User: The target is RsmD, a 16S rRNA (guanine(966)-N(2))-methyltransferase from Bacillota: MRIIAGEAKGHKLKCLKGLTTRPTLDRVREAIFNVLGAKTIDAVVLDLFAGTGALGIEALSRGSKFCLFNDINNKACSIIKENLMHCRLAEKARVFNMNAGSLLGMLEEEPAFSLDIIFLDPPYDKGLYEPVLSKLGISTLLKTNTAVVVESDRNTPLEKSYGKLELVKKSSYGDTLVWYYQPN

The starting design is a 72-residue minibinder: RSSALSSEEFIDFMADALAAYFELEREAERSGGKGRELRERARLALDLYNQLKDSMTDEEFIRVLRRFLRRR

In silico complex, binder last:
């Protein structure tokens, strides 16, 4: 997989062994950033289940100000760091290795902190969507224009709202759904 | 006052270093031919930031980030 646009365009990203390559991954990422558009410029981004870091690194490459990357898997965190270094974007990033709920709790401590874009791509069969979206829906991390972008398989039943978050767009790309939420 | 940096002064120093990097980077982008010199100065300012960033706890770094973001 490669960074599609911006400062790091064309850079190859390392992946974890055993990850399945999907033919539409670059196309899904391209479609997401076409929807986000100018929202990526100067954005503070959270890639909460980052994996290889592809979503957060793409945002940084396209002009985001800073990205927080998280993954509970320490091997994934090492891969994210390698990818950031190869893309020359490490200065604009911090990689966390913690439970997603714990990181959200830490970010919500005083003083006030808010995010422009939150990417949410948890493992499909772990029941993580509902608890995380419910927590985000009442979070101080949201501001009026925050975009919460959720990637899921076709069978994941997500709600139209979670607290303040309201579904504003849903897109389908083969086996992948992308859900766009905004606070109301 | 004491010559040793307090925890708050250290956080401010790190936020200042990060802000200085972004300022030099923007100036380099605007300057064309002088951009190489400005990028080298930005790299030197970042060397200390990168070394100290890796020694910080996650909580400390989030405090740095909050201060950096409030500078606008």
């Amino acid at each position: 997989m490669r960074i599609i646009a911006g400062e790091a365009k064309g850079h190859k990203l390392k992946c974890l062994k055993g990850l399945t390559t999907r033919p539409t991954l670059d196309r899904v990422r391209e479609a997401i950033f076409n929807v986000l558009g100018a929202k990526t410029i100067d954005a503070v981004v959270l890639d909460l289940f980052a994996g290889t870091g592809a979503l957060g690194i793409e945002a940084l490459s396209r002009g985001s100000k800073f990205c927080l990357f998280n993954d509970i898997n320490n091997k994934a965190c090492s891969i994210i760091k390698e990818n950031l270094m190869h893309c020359r974007l490490a200065e604009k990033a911090r990689v966390f290795n913690m439970n997603a709920g714990s990181l959200l709790g830490m970010l919500e401590e005083e003083p006030a902190f808010s995010l422009d874009i939150i990417f949410l791509d948890p493992p499909y069969d772990k029941g993580l969507y509902e608890p995380v979206l419910s927590k985000l829906g009442i979070s101080t991390l949201l501001k009026t224009n925050t975009a919460v972008v959720v990637e899921s398989d076709r069978n994941t039943p997500l709600e139209k709202s979670y607290g303040k978050l309201e579904l504003v767009k849903k897109s389908s790309y083969g086996d992948t759904l992308v859900w766009y939420y905004q606070p109301n | 006052r004491s010559s040793a940096l307090s925890s708050e002064e250290f956080i401010d120093f790190m936020a200042d270093a990060l802000a200085a990097y972004f300022e030099l980077e923007r100036e380099a982008e605007r300057s064309g031919g002088k951009g190489r010199e400005l990028r080298e100065r930005a790299r030197l300012a970042l060397d200390l930031y990168n070394q100290l960033k890796d020694s910080m706890t996650d909580e400390e770094f989030i405090r740095v980030l909050r201060r950096f973001l409030r500078r606008r």

Where does it sit?

Expert: The binder's three helices meet a site that includes the target's strand residues V44, F66, L68, R94 and F96, helix residues M106, L107 and E109, and loop residues K65, E91, K92 and E110 to F113. All structures and outcomes here are model predictions, untested by experiment. Each round is compared with the parent, the best design so far.

User: What does E25Q do in the first helix?

Expert: It is predicted to leave binding about the same. The binder's E25 lies near the target's like-charged E7, while glutamine makes no lasting contact. Relieving that repulsion could be offset elsewhere, since the binder's K53 loses hydrogen bonds to the backbone of the target's A90 and A93. The parent stays.

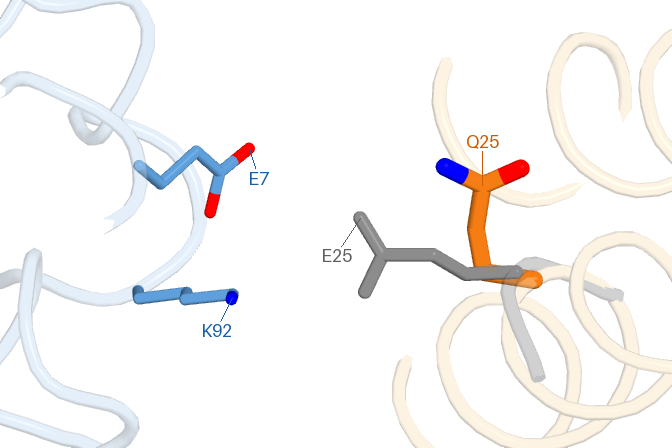
E25Q is shown near target E7 and K92, with the old side chain gray, the new one orange and target residues blue. Here and below, any dashes link polar atoms that lie close in one sampled model; a bond that most other predictions lack is treated as absent in the text.

User: What about E59R with R63K, in the third helix?

Expert: The pair is expected to help, and it becomes the parent. R59 still rests against the target's M106, and its positive charge adds a salt bridge to the target's E109. K63 only grazes the target's E110, where R63 had no regular partner. The salt bridge is a plausible cause, but neither mutation is tried alone.

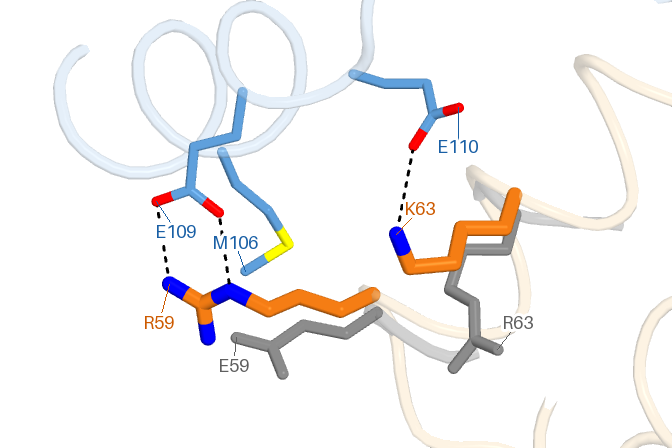
E59R and R63K are shown with target M106, E109 and E110.

User: And F61D, in the same helix?

Expert: It is predicted to diminish binding greatly and is discarded. The binder's F61 lies against the target's F66 and R94, and with aspartate the complex cannot be modelled with confidence. A short, charged side chain probably cannot replace a ring in this largely hydrophobic spot.

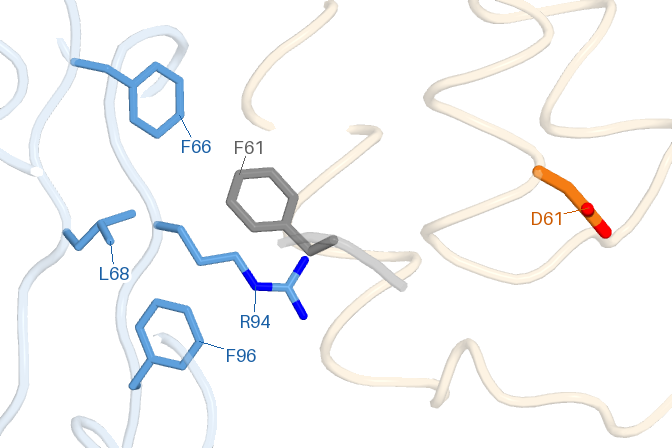
F61D is laid onto the earlier design's pose, with target F66, L68, R94 and F96.

User: How does A20E fare?

Expert: No real change is expected, so the parent stands. Neither alanine nor glutamate at this first-helix position keeps in touch with the target.

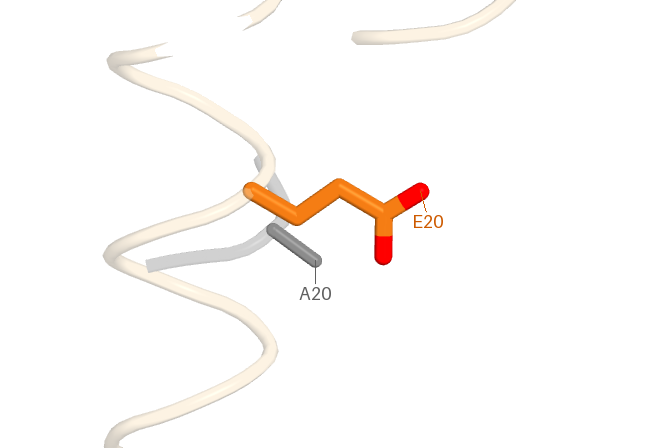
A20E is shown, with no target residue close enough to draw.

User: What happens with F22W and R66D together?

Expert: Predicted binding holds about level, and neither is kept. In the first helix, tryptophan retains F22's contact with the target's K92 and also reaches its K65. In the third, R66 has a salt bridge to the target's E110 and a hydrogen bond to its P111 backbone. Aspartate gives up both and puts a like charge near E110, though it still touches the target's F113. A gain at one position might mask a loss at the other, but this round cannot tell.

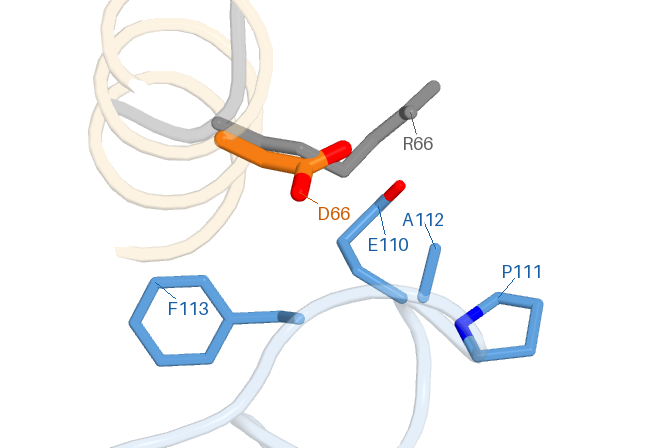
R66D is shown with target E110, P111, A112 and F113.

User: What about M56H, in the loop before the third helix?

Expert: This is expected to hurt and is dropped. Methionine and histidine both just brush the target's R94, so the local contacts explain little. Elsewhere, the binder's F22 picks up the target's E91, while the binder's R66 leaves the target's F113, perhaps reflecting a shift in how the helices sit.

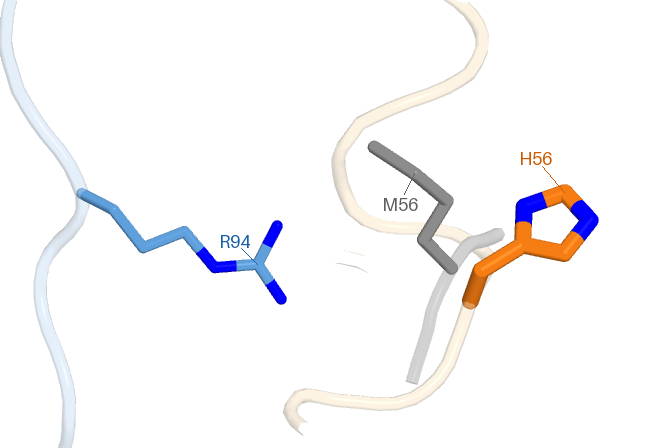
M56H is shown beside target R94.

User: And S2P, near the N terminus?

Expert: The prediction is essentially unchanged, as is the parent. Proline restricts the backbone, but neither it nor serine engages the target from this loop.

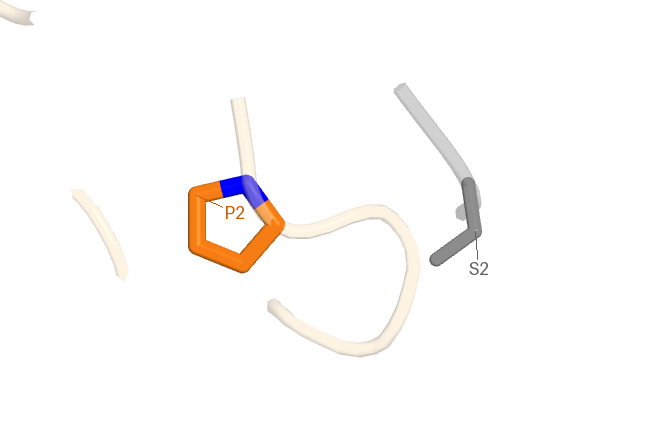
S2P is shown with the old binder laid onto the new pose and no target residue near enough to draw.

User: What does F61E do?

Expert: It is expected to hurt badly and is rejected. The ring's packing against the target's F66 and R94 gives way to a complex with no reliable placement. Glutamate reaches farther than aspartate yet fares similarly, suggesting that the trouble is losing the ring, burying a negative charge, or both.

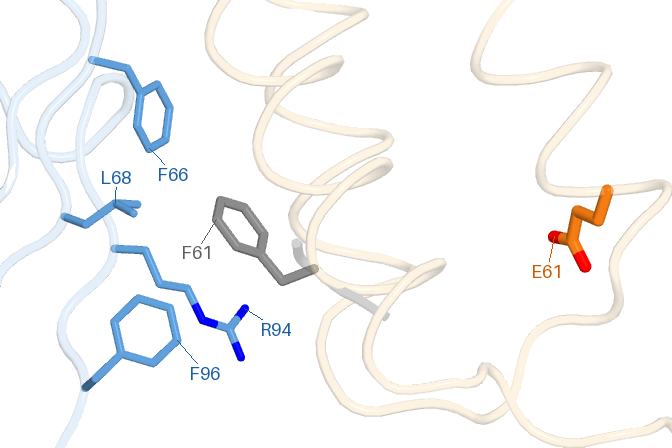
F61E is laid onto the earlier design's pose, with target F66, L68, R94 and F96.

User: How about F68H, late in the third helix?

Expert: The mutation is predicted to diminish binding, so phenylalanine stays. The binder's F68 leans on the target's K65, whose long hydrocarbon stem suits a nonpolar ring. The smaller, more polar histidine does not hold that contact. The binder's I62 and L65 also part from the target's M106 and L68, respectively, so the helix may be seated less snugly.

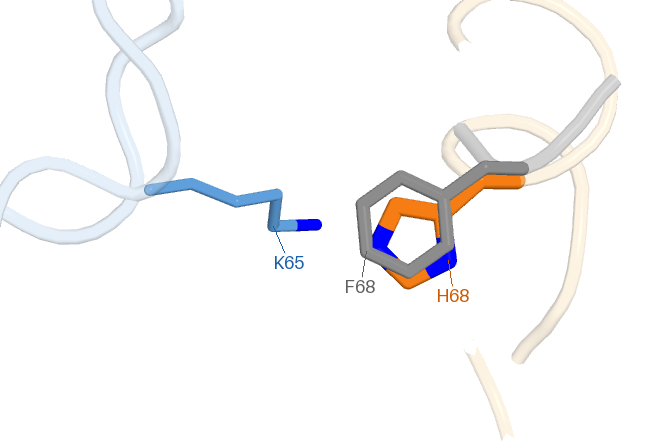
F68H is shown beside target K65.

User: What comes of Y49F, in the second helix?

Expert: It is predicted to boost binding and gives the new parent. Tyrosine has no consistent target contact, whereas phenylalanine settles against the target's E91. The binder's N50 now touches and hydrogen-bonds to E91 too, although its Y21 loses a hydrogen bond there. Removing the hydroxyl may let the ring fit against the glutamate's nonpolar stem.

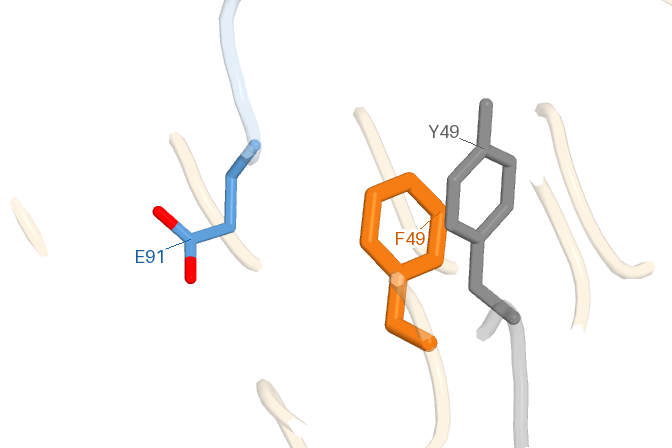
Y49F is shown beside target E91.

User: And R70Q, near the C terminus?

Expert: It is expected to hurt and is not carried forward. Arginine only skims the target's A112, and glutamine skims P111 and A112, which hardly explains the result. The binder's I62 and K63 gain contacts with the target's E110, but F49's packing and N50's hydrogen bond to the target's E91 disappear. Those distant losses may matter more.

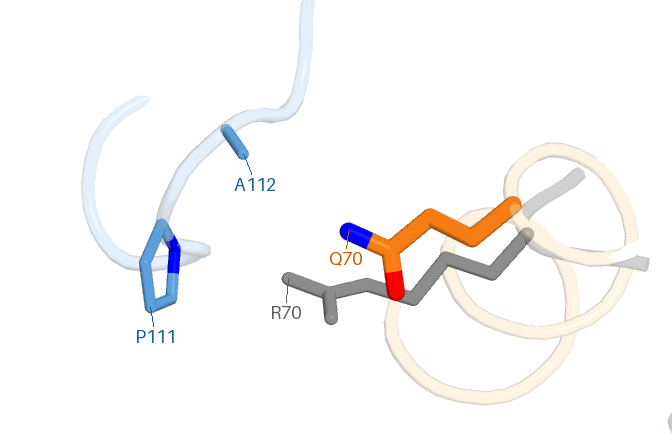
R70Q is shown with target P111 and A112.

User: What does G33A do?

Expert: It makes little predicted difference, and the parent remains. The position is in the loop between the binder's first two helices, where neither residue holds a target contact.

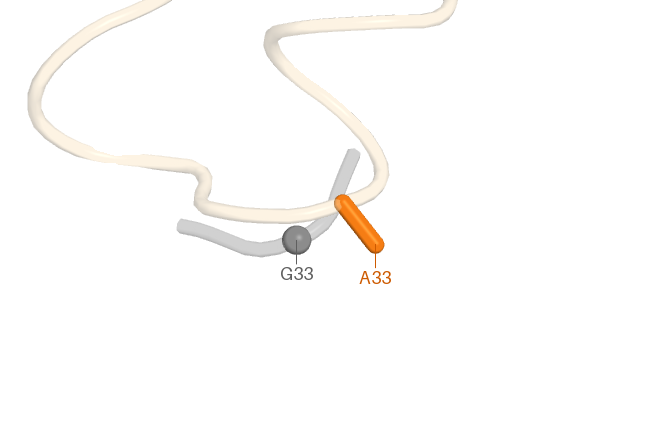
G33A is shown with the old binder laid onto the new pose and no target residue near enough to draw.

User: What about combining R43N and D58P?

Expert: Together they are predicted to diminish binding sharply, and both are dropped. In the second helix, R43 sits near the target's like-charged R88, while asparagine has no stable contact. At the start of the third helix, proline keeps D58's contact with the target's F96 and adds M106, but cannot form its salt bridge to the target's R94. The binder's F49 packing and N50 hydrogen bond with the target's E91 also go. Losing the salt bridge could be costly, but the blame cannot be assigned to either mutation.

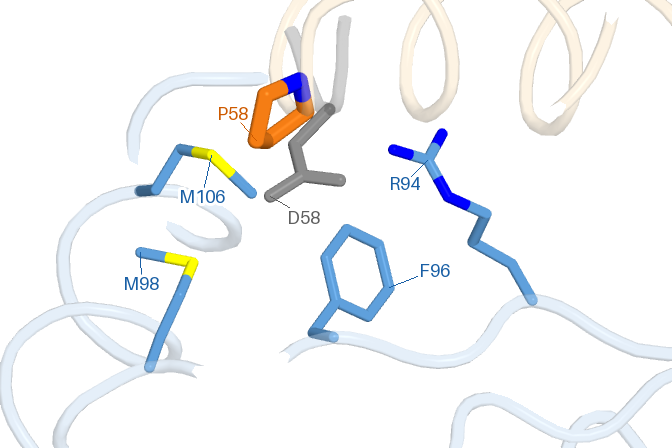
D58P is shown with target R94, F96, M98 and M106.

User: How does L46A fare in the second helix?

Expert: It is expected to help, and it becomes the parent. Leucine makes only glancing contact with the target's E91, yet the smaller alanine packs against it. The binder's Y21 regains its hydrogen bond to E91, N50 switches its hydrogen bond to that residue's backbone, and D58 reaches the target's M106. Less bulk probably lets the helix approach the target's loop more closely.

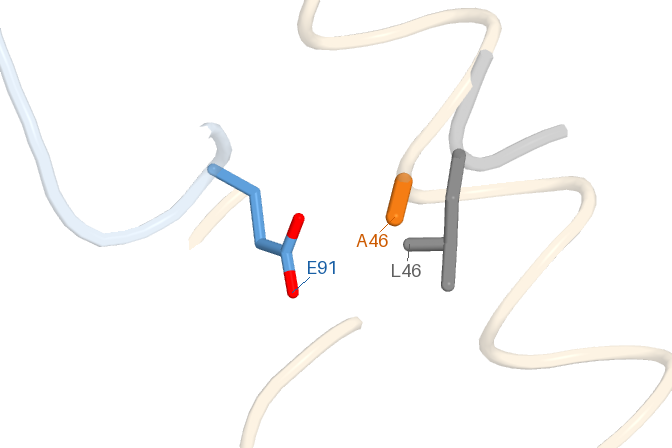
L46A is shown beside target E91.

User: And S7E with S31A?

Expert: The pair looks neutral for predicted binding and is not kept. Both positions are in the binder's first helix, and neither engages the target before or after.

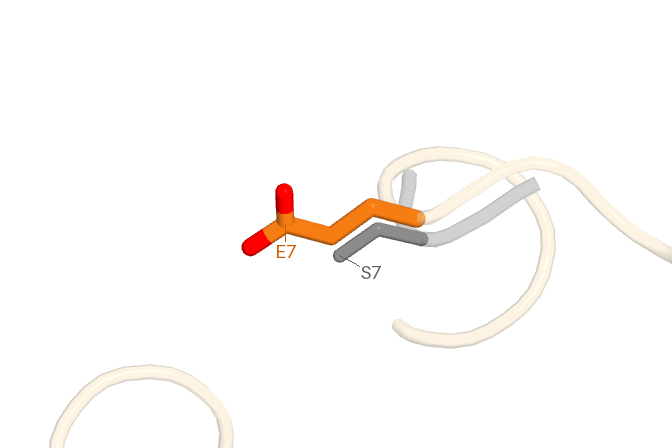
S7E is shown, with no target residue close enough to draw.

User: What happens with E25M and K34G?

Expert: Binding is expected to stay much the same, so the parent is retained. Here the binder's E25 forms a salt bridge with the target's K92 while lying near the target's E7. Methionine gives up both the attraction and the repulsion, which may roughly cancel. Loop position 34 has no persistent contact as lysine or glycine.

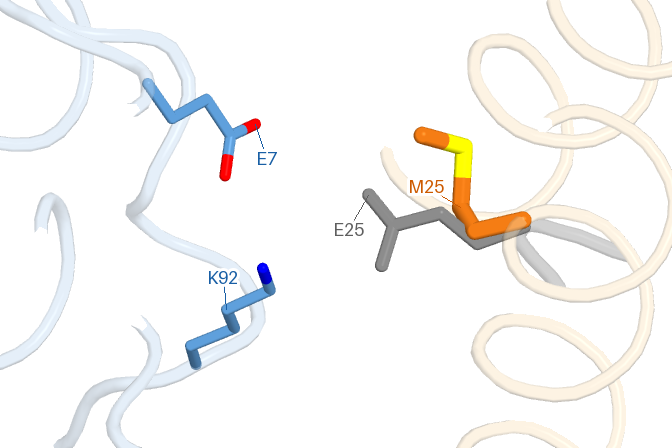
E25M is shown with target E7 and K92.

User: What about N50L, in the second helix?

Expert: It is predicted to diminish binding and is set aside. Leucine keeps asparagine's packing on the target's A90 and E91 and adds M85, but it cannot hydrogen-bond to the E91 backbone. The binder's K53 also loses its bond to the A90 backbone and comes near the target's like-charged R94. The extra nonpolar contact apparently does not repay those losses.

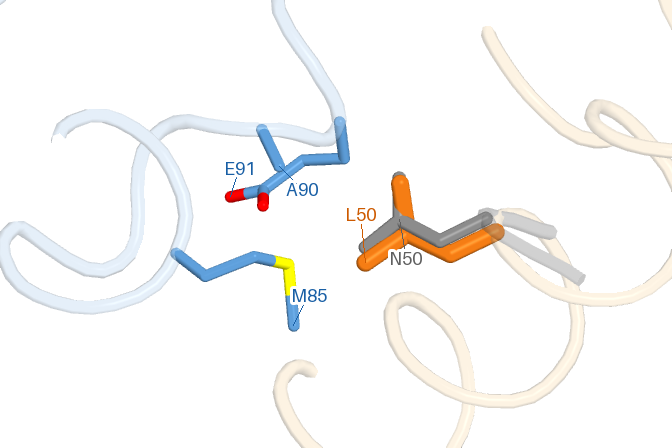
N50L is shown with target M85, A90 and E91.

User: And R43H?

Expert: That is expected to hurt, so arginine stays. In this parent, R43 forms a salt bridge with the target's E91, rests on the target's R88 and hydrogen-bonds to its backbone, despite their like charges. Histidine still touches and hydrogen-bonds to R88, but the salt bridge goes, along with the binder's Y21 bond to E91. Arginine's reach and charge seem to outweigh the repulsion.

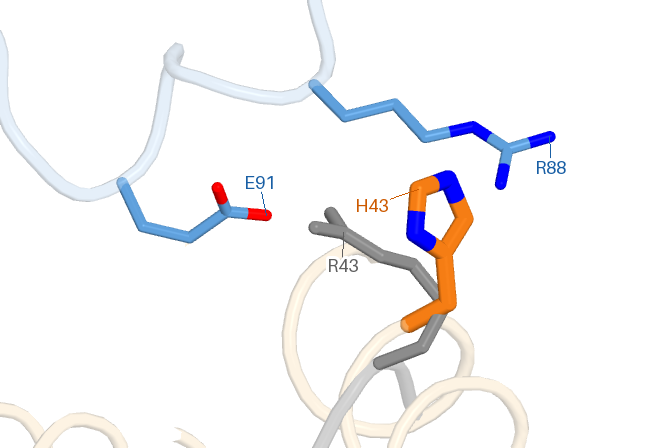
R43H is shown with target R88 and E91.

User: Which design is best overall?

Expert: The one carrying L46A, Y49F, E59R and R63K. It is predicted to bind far better than the start, with a confidently modelled interface.

Its sequence is: RSSALSSEEFIDFMADALAAYFELEREAERSGGKGRELRERARLAADLFNQLKDSMTDREFIKVLRRFLRRR

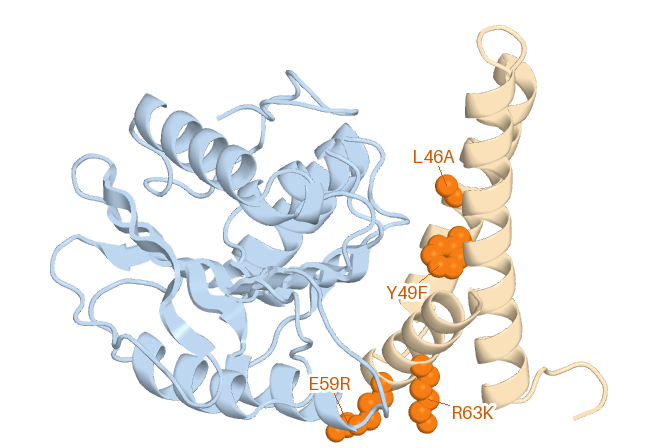
The final complex is shown with the target pale blue, the binder pale orange and side chains that differ from the start as orange spheres.

User: What does this target want from a binder?

Expert: The predictions favor a nonpolar face on the third helix. The binder's F61 covers the target's F66 and R94, and its F68 lies on the target's K65. The binder's I62, L65 and L69 extend that face across the target's F96, L107, L68 and V44, though they are never varied.

Around the target's E91, the predictions favor a close fit in the second helix: small alanine at binder position 46, phenylalanine at 49, hydrogen-bonding asparagine at 50 and long, positive arginine at 43. Opposite charges also pair the binder's D58 with the target's R94 and its R59 with the target's E109, although the evidence for each comes from paired mutations.

They argue against acidic residues at binder position 61, histidine at 43, 56 or 68, leucine at 50, glutamine at 70, and R43N combined with D58P. The substitutions tried at 25 and at positions away from the target offer no clear predicted gain.